# Minibinder substitutions against a bacterial DUF309 domain-containing protein

Target, a DUF309 domain-containing protein: MASLHKKAPYNACDYRCERRLYQFDAHNFLKRYWEDEFLQERFGEQLEELSWYHTLVSVKLGRALSGLADGDEFGLEDATNSAQVALHAVVTCQEALTQILDKSPDEFDEIIPLLISAKKIEDGIQQTFQI

Starting binder: NPPPEVYGVQVFPSDNPDVDVIIVEADGPDRVTVTLKARNKDITFVVTVRDDKRNTLAEKTVTVPPNTDPVAVVLDVGDADEAFVFVKRVRRSQ

All structures and changes in binding described here come from a model that evaluates predicted interfaces, and none is measured.

## Phe12Ile, Pro13Tyr and Arg54Glu

Among these binder loop residues, Phe12 grazes target Lys31 and Glu35, Pro13 rests against Glu35, and Arg54 lies on Trp52 while pairing with Glu49. The mutant is a far poorer predicted binder than the start. It has no reliable placement. Glu54 might repel target Glu49, though the substitutions cannot be separated.

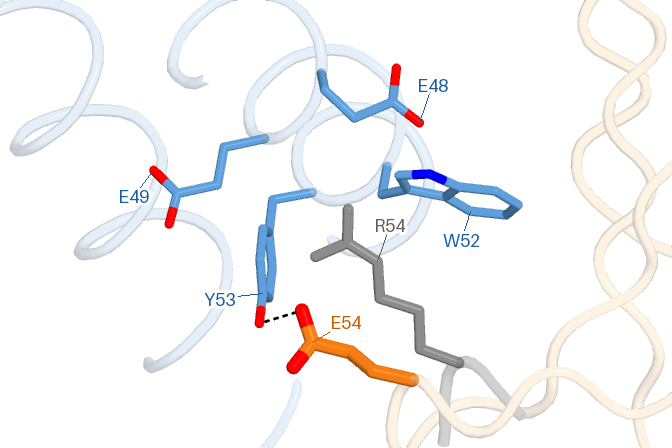
Arg54Glu near target Glu49 and Trp52, with the old side chain gray, the new one orange and target residues blue. Throughout, dashed lines are the polar contacts of just the one model drawn; the description keeps to bonds found in a majority of the models.

## Pro13Lys, Ser14Tyr and Asp51Trp

Binder loop residues Pro13 and Asp51 meet target Glu35 and, faintly, Trp52, respectively, while Ser14 on strand 2 touches Lys31. By the model, this mutant is much less likely to bind. Without a dependable pose, the contacts offer no explanation, and the start remains the running best.

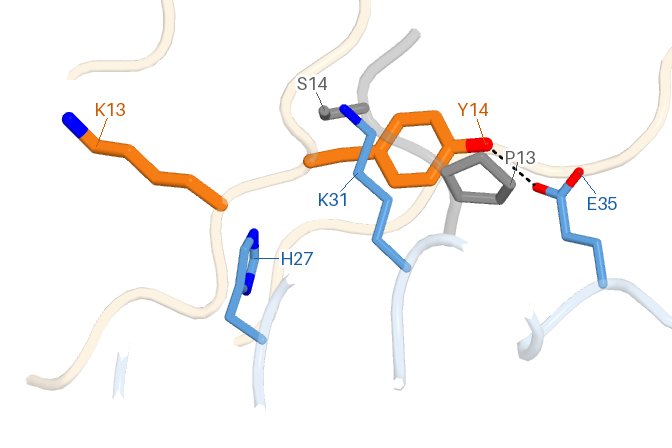
Ser14Tyr and Pro13Lys near target His27, Lys31 and Glu35.

## Val11Gly, Val19Tyr and Arg91Phe

The binder's loop residue Val11 touches target Trp34, and Val19 on strand 3 makes no lasting contact. Arg91, in a loop, pairs with target Glu37 and hydrogen-bonds to the Glu35 backbone.

The result is a better predicted binder and becomes the running best. Gly11 loses contact, but Tyr19 leans on and hydrogen-bonds to target Glu35, and Phe91 covers Glu35 and Glu37. Binder Val9 also gains Ser51 and Trp52, and Gln10 gains Trp34. The rings may suit the glutamates' nonpolar stems, although no substitution is isolated.

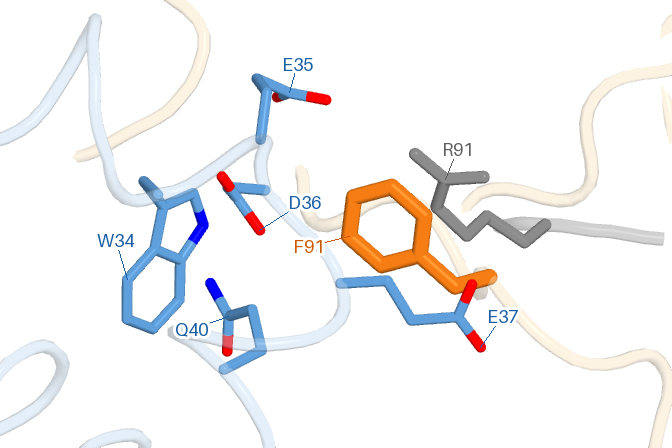
Arg91Phe beside target Trp34, Glu35 and Glu37.

## Asp52Leu, Arg54His and Lys88Phe

In a binder loop, Asp52 forms a salt bridge with target Lys60, and Arg54 meets Glu49 and Trp52. Lys88 on strand 8 has no regular partner. Predicted binding falls far below the running best, and the model cannot place the mutant with confidence. Losing both loop charges may contribute.

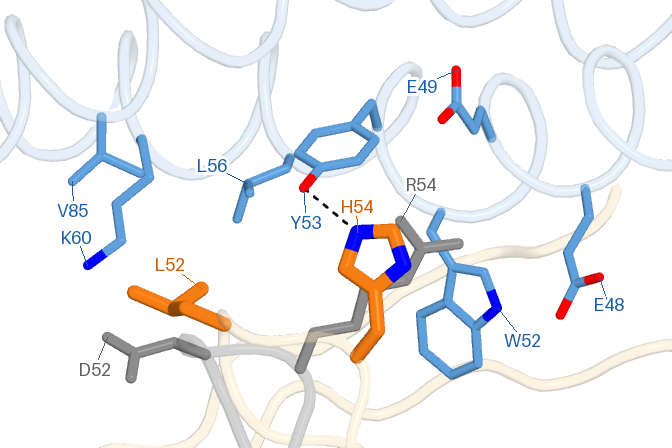
Arg54His and Asp52Leu near target Glu49, Trp52 and Lys60.

## Phe12Met, Ser14Ala and Phe84Leu

Binder Phe12 now skims target His27, and Ser14 is out of contact. Phe84, on strand 8, spans the target's helical patch of Trp52, Thr55, Leu56 and Val59.

This mutant is a much poorer predicted binder. Met12 and Ala14 change little, while Leu84 keeps only Trp52. Binder Val9 loses Thr55, though Arg50 gains Trp52 and Phe86 gains Glu48. Thinner coverage of the patch in this combination is a plausible cause.

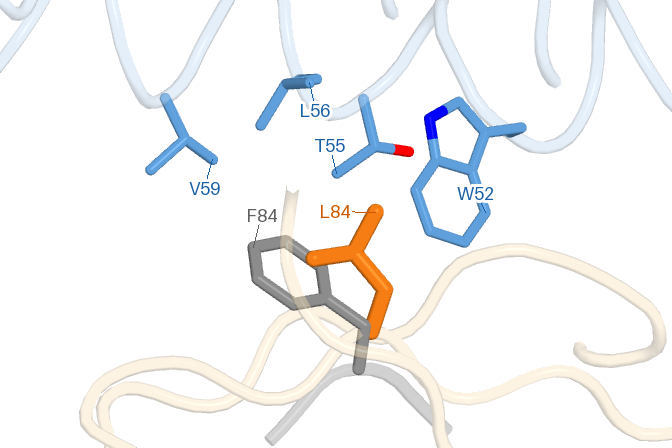
Phe84Leu with target Trp52, Thr55, Leu56 and Val59.

## Val9Lys

The binder's loop residue Val9 nestles against target Ser51, Trp52 and Thr55. With lysine there, the design is less likely to bind, by the model. Lys9 holds none of these contacts and binder Gln10 loses Trp34, although Lys88 gains a salt bridge with Glu48. A long, charged side chain probably fits this snug, uncharged site badly.

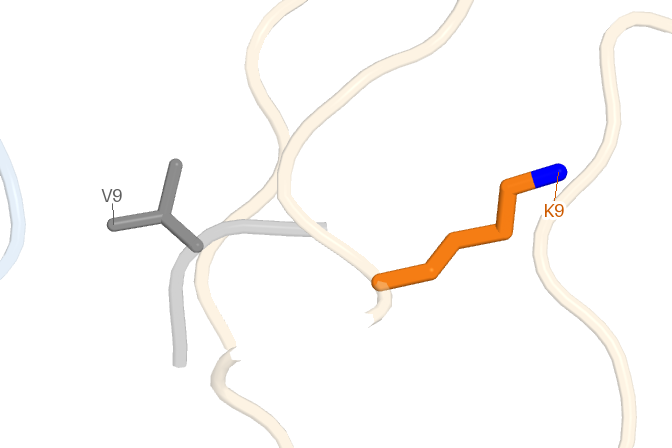
Val9Lys, with the old binder overlaid on the new pose and no target residue close enough to draw.

## Arg54Met

Binder Arg54 reaches from its loop to pair with target Glu49 and lie against Trp52. Methionine yields a better predicted binder, which is carried forward.

The salt bridge goes, but Met54 touches target Trp52, Tyr53 and Leu56. Binder Thr48 and Arg50 also settle against Trp52, and Phe86 against Trp34. A flexible hydrophobic side chain appears to be worth more here than the charge pair, so losing that pair alone is unlikely to explain the earlier Glu54 and His54 mutants.

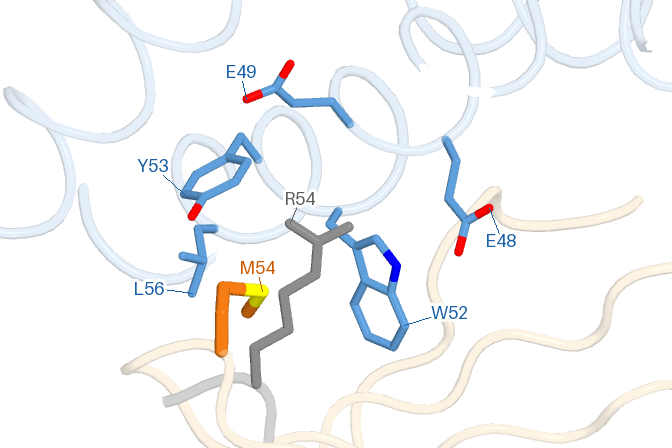
Arg54Met with target Glu49, Trp52, Tyr53 and Leu56.

## Phe86Trp, Arg89Met and Phe91Tyr

On binder strand 8, Phe86 contacts target Trp34, Glu48, Ser51 and Trp52, and Arg89 pairs with Glu35. Phe91 covers Glu35, Glu37 and Gln40.

The model finds this mutant far less likely to bind. Trp86 hydrogen-bonds to Ser51 and Tyr91 to the Trp34 backbone, but Tyr91 leaves Glu35 and Glu37, and Met89 only brushes Glu35. Binder Lys88 loses its Glu48 salt bridge, while Pro13 gains Glu35. The new hydrogen bonds seemingly cannot offset the lost charge pairs and packing.

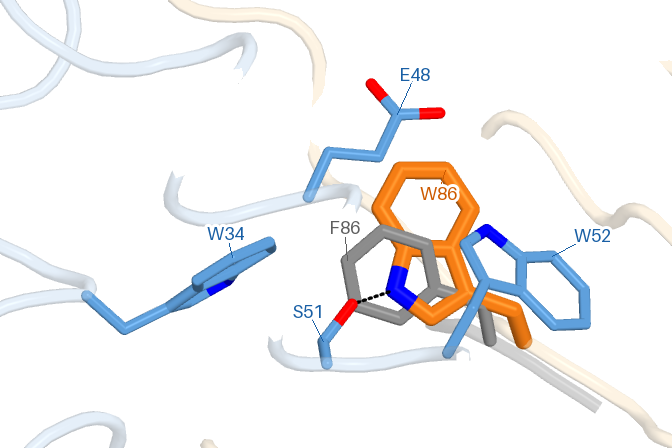
Phe86Trp among target Trp34, Glu48, Ser51 and Trp52.

## Tyr7Met, Gln10Phe and Phe84Met

Binder Tyr7, on strand 1, touches target Val59, and loop residue Gln10 grazes His27, Trp34 and Thr55. Phe84 spans Trp52, Thr55, Leu56 and Val59.

A far poorer predicted binder results. Met7 keeps Val59 and Phe10 reaches Leu30, Trp34 and Ser51, but Met84 retains only Trp52 and Leu56, and binder Val9 loses Ser51 and Thr55. Uncovering target Thr55 may be the cost.

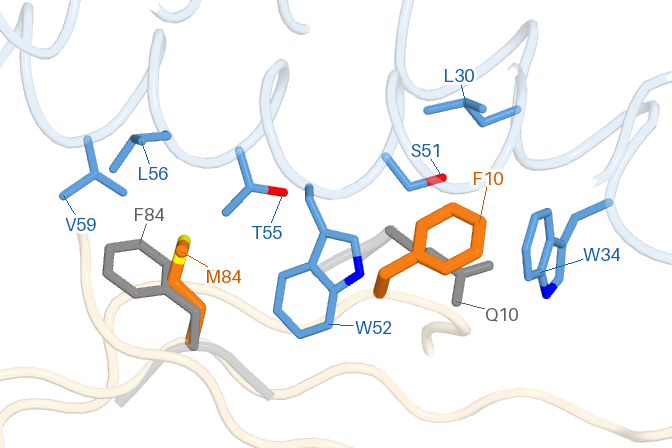
Phe84Met and Gln10Phe near target Leu30, Trp34, Trp52 and Thr55.

## Gln10Phe, Phe84Leu and Phe86Leu

Binder Gln10 lightly meets the target around Trp34, while Phe84 and Phe86 both touch Trp52 and its neighbors. This mutant is about as likely to bind as the running best, by the model, and is not kept.

Phe10 lies against target His27, Leu30 and Trp34. Leu84 gives up Val59, Leu86 gives up Ser51, and Phe91 loses Gln40. Leu84 holds Thr55 and Leu56 this time, so leucine can be tolerated here, perhaps with compensation from Phe10.

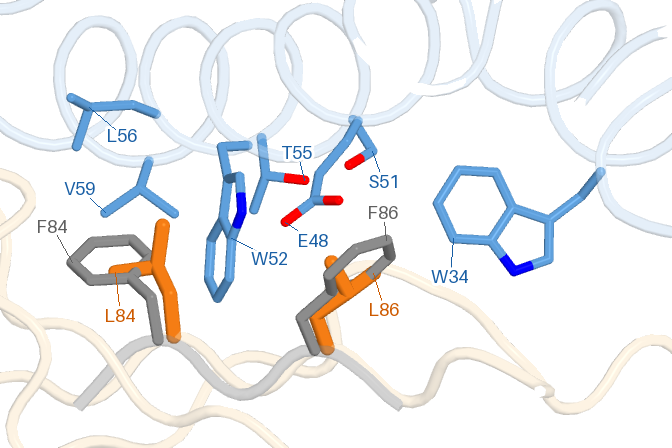
Phe86Leu and Phe84Leu with target Trp34, Trp52, Thr55 and Leu56.

## Tyr7Gln, Arg89Trp and Phe91Asp

Binder Tyr7 contacts target Val59, Arg89 pairs with Glu35, and Phe91 covers Glu35, Glu37 and Gln40. The mutant is a much poorer predicted binder, with no trustworthy pose. Removing a positive charge and adding a negative one beside these glutamates could be responsible.

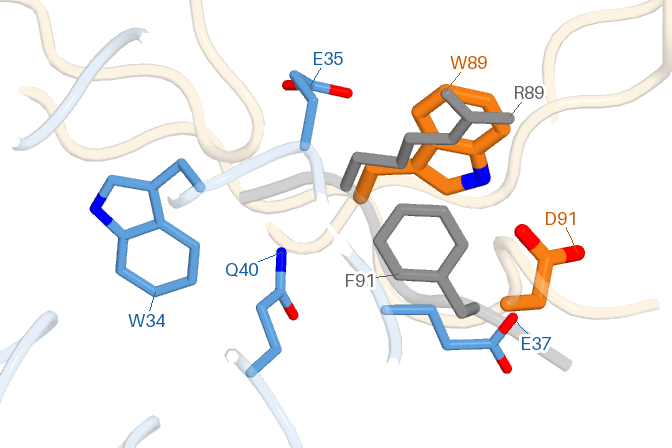
Phe91Asp and Arg89Trp, overlaid on the earlier design's pose, near target Glu35, Glu37 and Gln40.

## Pro17Lys, Ile23Arg and Phe86Met

Neither binder Pro17, in a loop, nor Ile23, on strand 3, has a lasting target contact. Phe86 meets target Trp34, Glu48, Ser51 and Trp52. By the model, this mutant is more likely to bind, and it becomes the running best.

Lys17 and Arg23 stay off the interface, and Met86 keeps all but Ser51. Binder Val87 gains a backbone hydrogen bond to Trp34, and Lys88 hydrogen-bonds to Gln40 and lies against Glu48. Binder Asp15 and Asn16 lose their bonds to Lys31 and Glu35. Flexible methionine may let strand 8 sit closer, though the added charges could also matter.

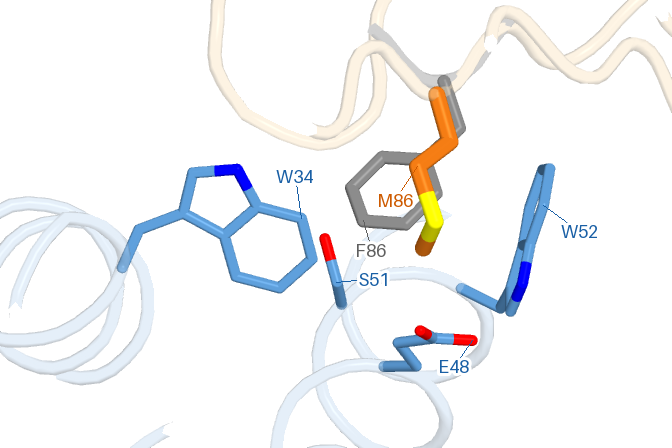
Phe86Met among target Trp34, Glu48, Ser51 and Trp52.

## Glu82Ala

Binder Glu82, on strand 8, forms salt bridges with target Lys60 and Arg63. Alanine leaves predicted binding essentially unchanged and is not adopted. Ala82 no longer reaches the target, suggesting these bridges add little, as is common for charge pairs exposed to water.

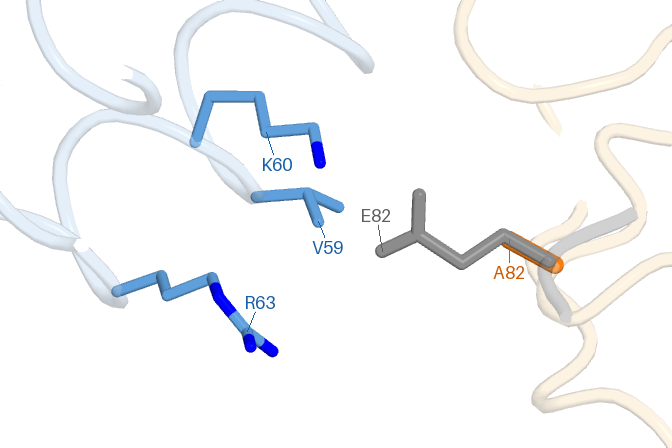
Glu82Ala near target Val59, Lys60 and Arg63.

## Asp52Glu, Phe84Met and Phe91Lys

Binder Asp52 pairs with target Lys60, Phe84 spans the patch from Trp52 to Val59, and Phe91 covers Glu35, Glu37 and Gln40. The combination is a poorer predicted binder. Glu52 preserves the salt bridge, but Met84 loses Leu56 and Val59, and Lys91 merely skims Glu37. Reduced packing is the likely reason, despite lysine's complementary charge.

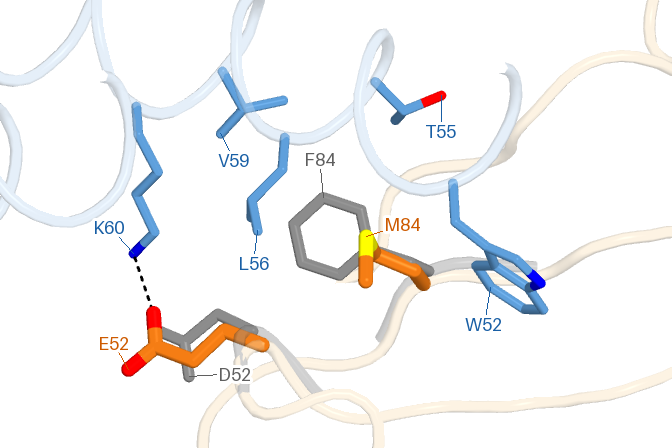
Phe84Met and Asp52Glu with target Trp52, Leu56, Val59 and Lys60.

## Tyr19Leu, Glu82Asp and Phe91Met

Binder Tyr19 and Phe91 both lie against target Glu35, with Tyr19 also hydrogen-bonding to it, while Glu82 pairs with Lys60 and Arg63. This mutant is less likely to bind, by the model.

Asp82 keeps both bridges, but Leu19 loses contact and Met91 holds only Glu37. Binder Val87 and Lys88 lose their hydrogen bonds and Arg89 its packing against Glu35, while Tyr7 gains a hydrogen bond to Arg63. The hold around the Glu35 loop appears to loosen.

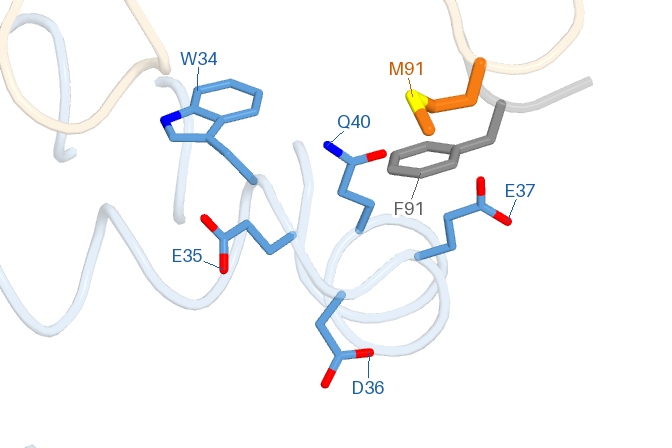
Phe91Met beside target Glu35, Glu37 and Gln40.

## Tyr7Val, Arg50Leu and Asp52Trp

Binder Tyr7 touches target Val59, Arg50 on strand 5 lies against Trp52, and Asp52 pairs with Lys60. The outcome is a far poorer predicted binder that the model cannot position reliably. As with Asp52Leu, losing the Lys60 partner may matter, but neither change is tested alone.

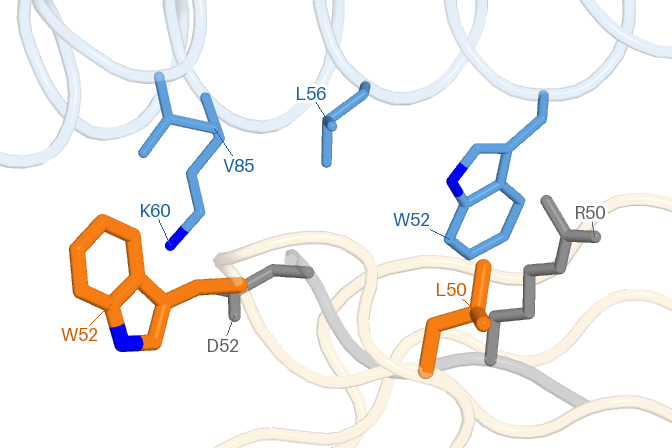
Asp52Trp and Arg50Leu near target Trp52, Leu56 and Lys60.

## What this target favors

The overall best carries Val11Gly, Pro17Lys, Val19Tyr, Ile23Arg, Arg54Met, Phe86Met and Arg91Phe. It is a far better predicted binder than the start, with a confidently modelled interface.

Final binder: NPPPEVYGVQGFPSDNKDYDVIRVEADGPDRVTVTLKARNKDITFVVTVRDDKMNTLAEKTVTVPPNTDPVAVVLDVGDADEAFVMVKRVFRSQ

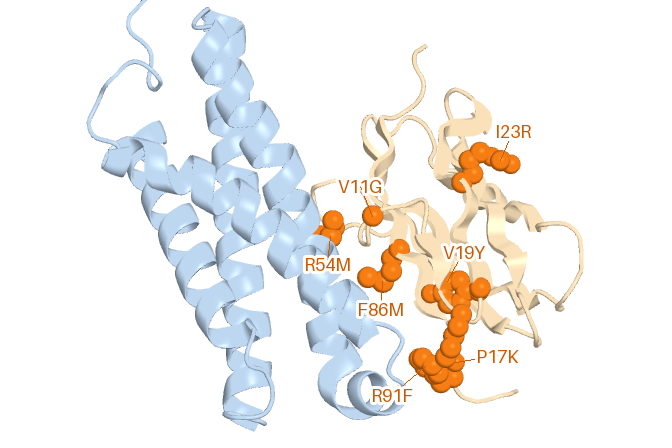
The final complex, with the target pale blue, the binder pale orange and side chains that differ from the start as orange spheres.

The predictions favor hydrophobic coverage of the target's helical surface around Trp52, Thr55, Leu56 and Val59, extending to Trp34. On the binder, this means compact valine at 9, methionine at 54, phenylalanine at 84 and methionine at 86, supported by Tyr7, Thr48 and Arg50. Positions 9 and 54 have the clearest evidence, since each is changed alone.

Around target Glu35, Glu37 and Gln40, the predictions favor binder Tyr19 and Phe91, with Arg89 pairing with Glu35 and Lys88 with Glu48. An acidic residue at binder position 52, facing target Lys60, seems worth keeping, whereas Glu82 appears dispensable.

They disfavor lysine at binder position 9 and, less certainly because the substitutions come in groups, methionine at 84, acidic residues at 54 or 91, and removal of the positive charge at 89.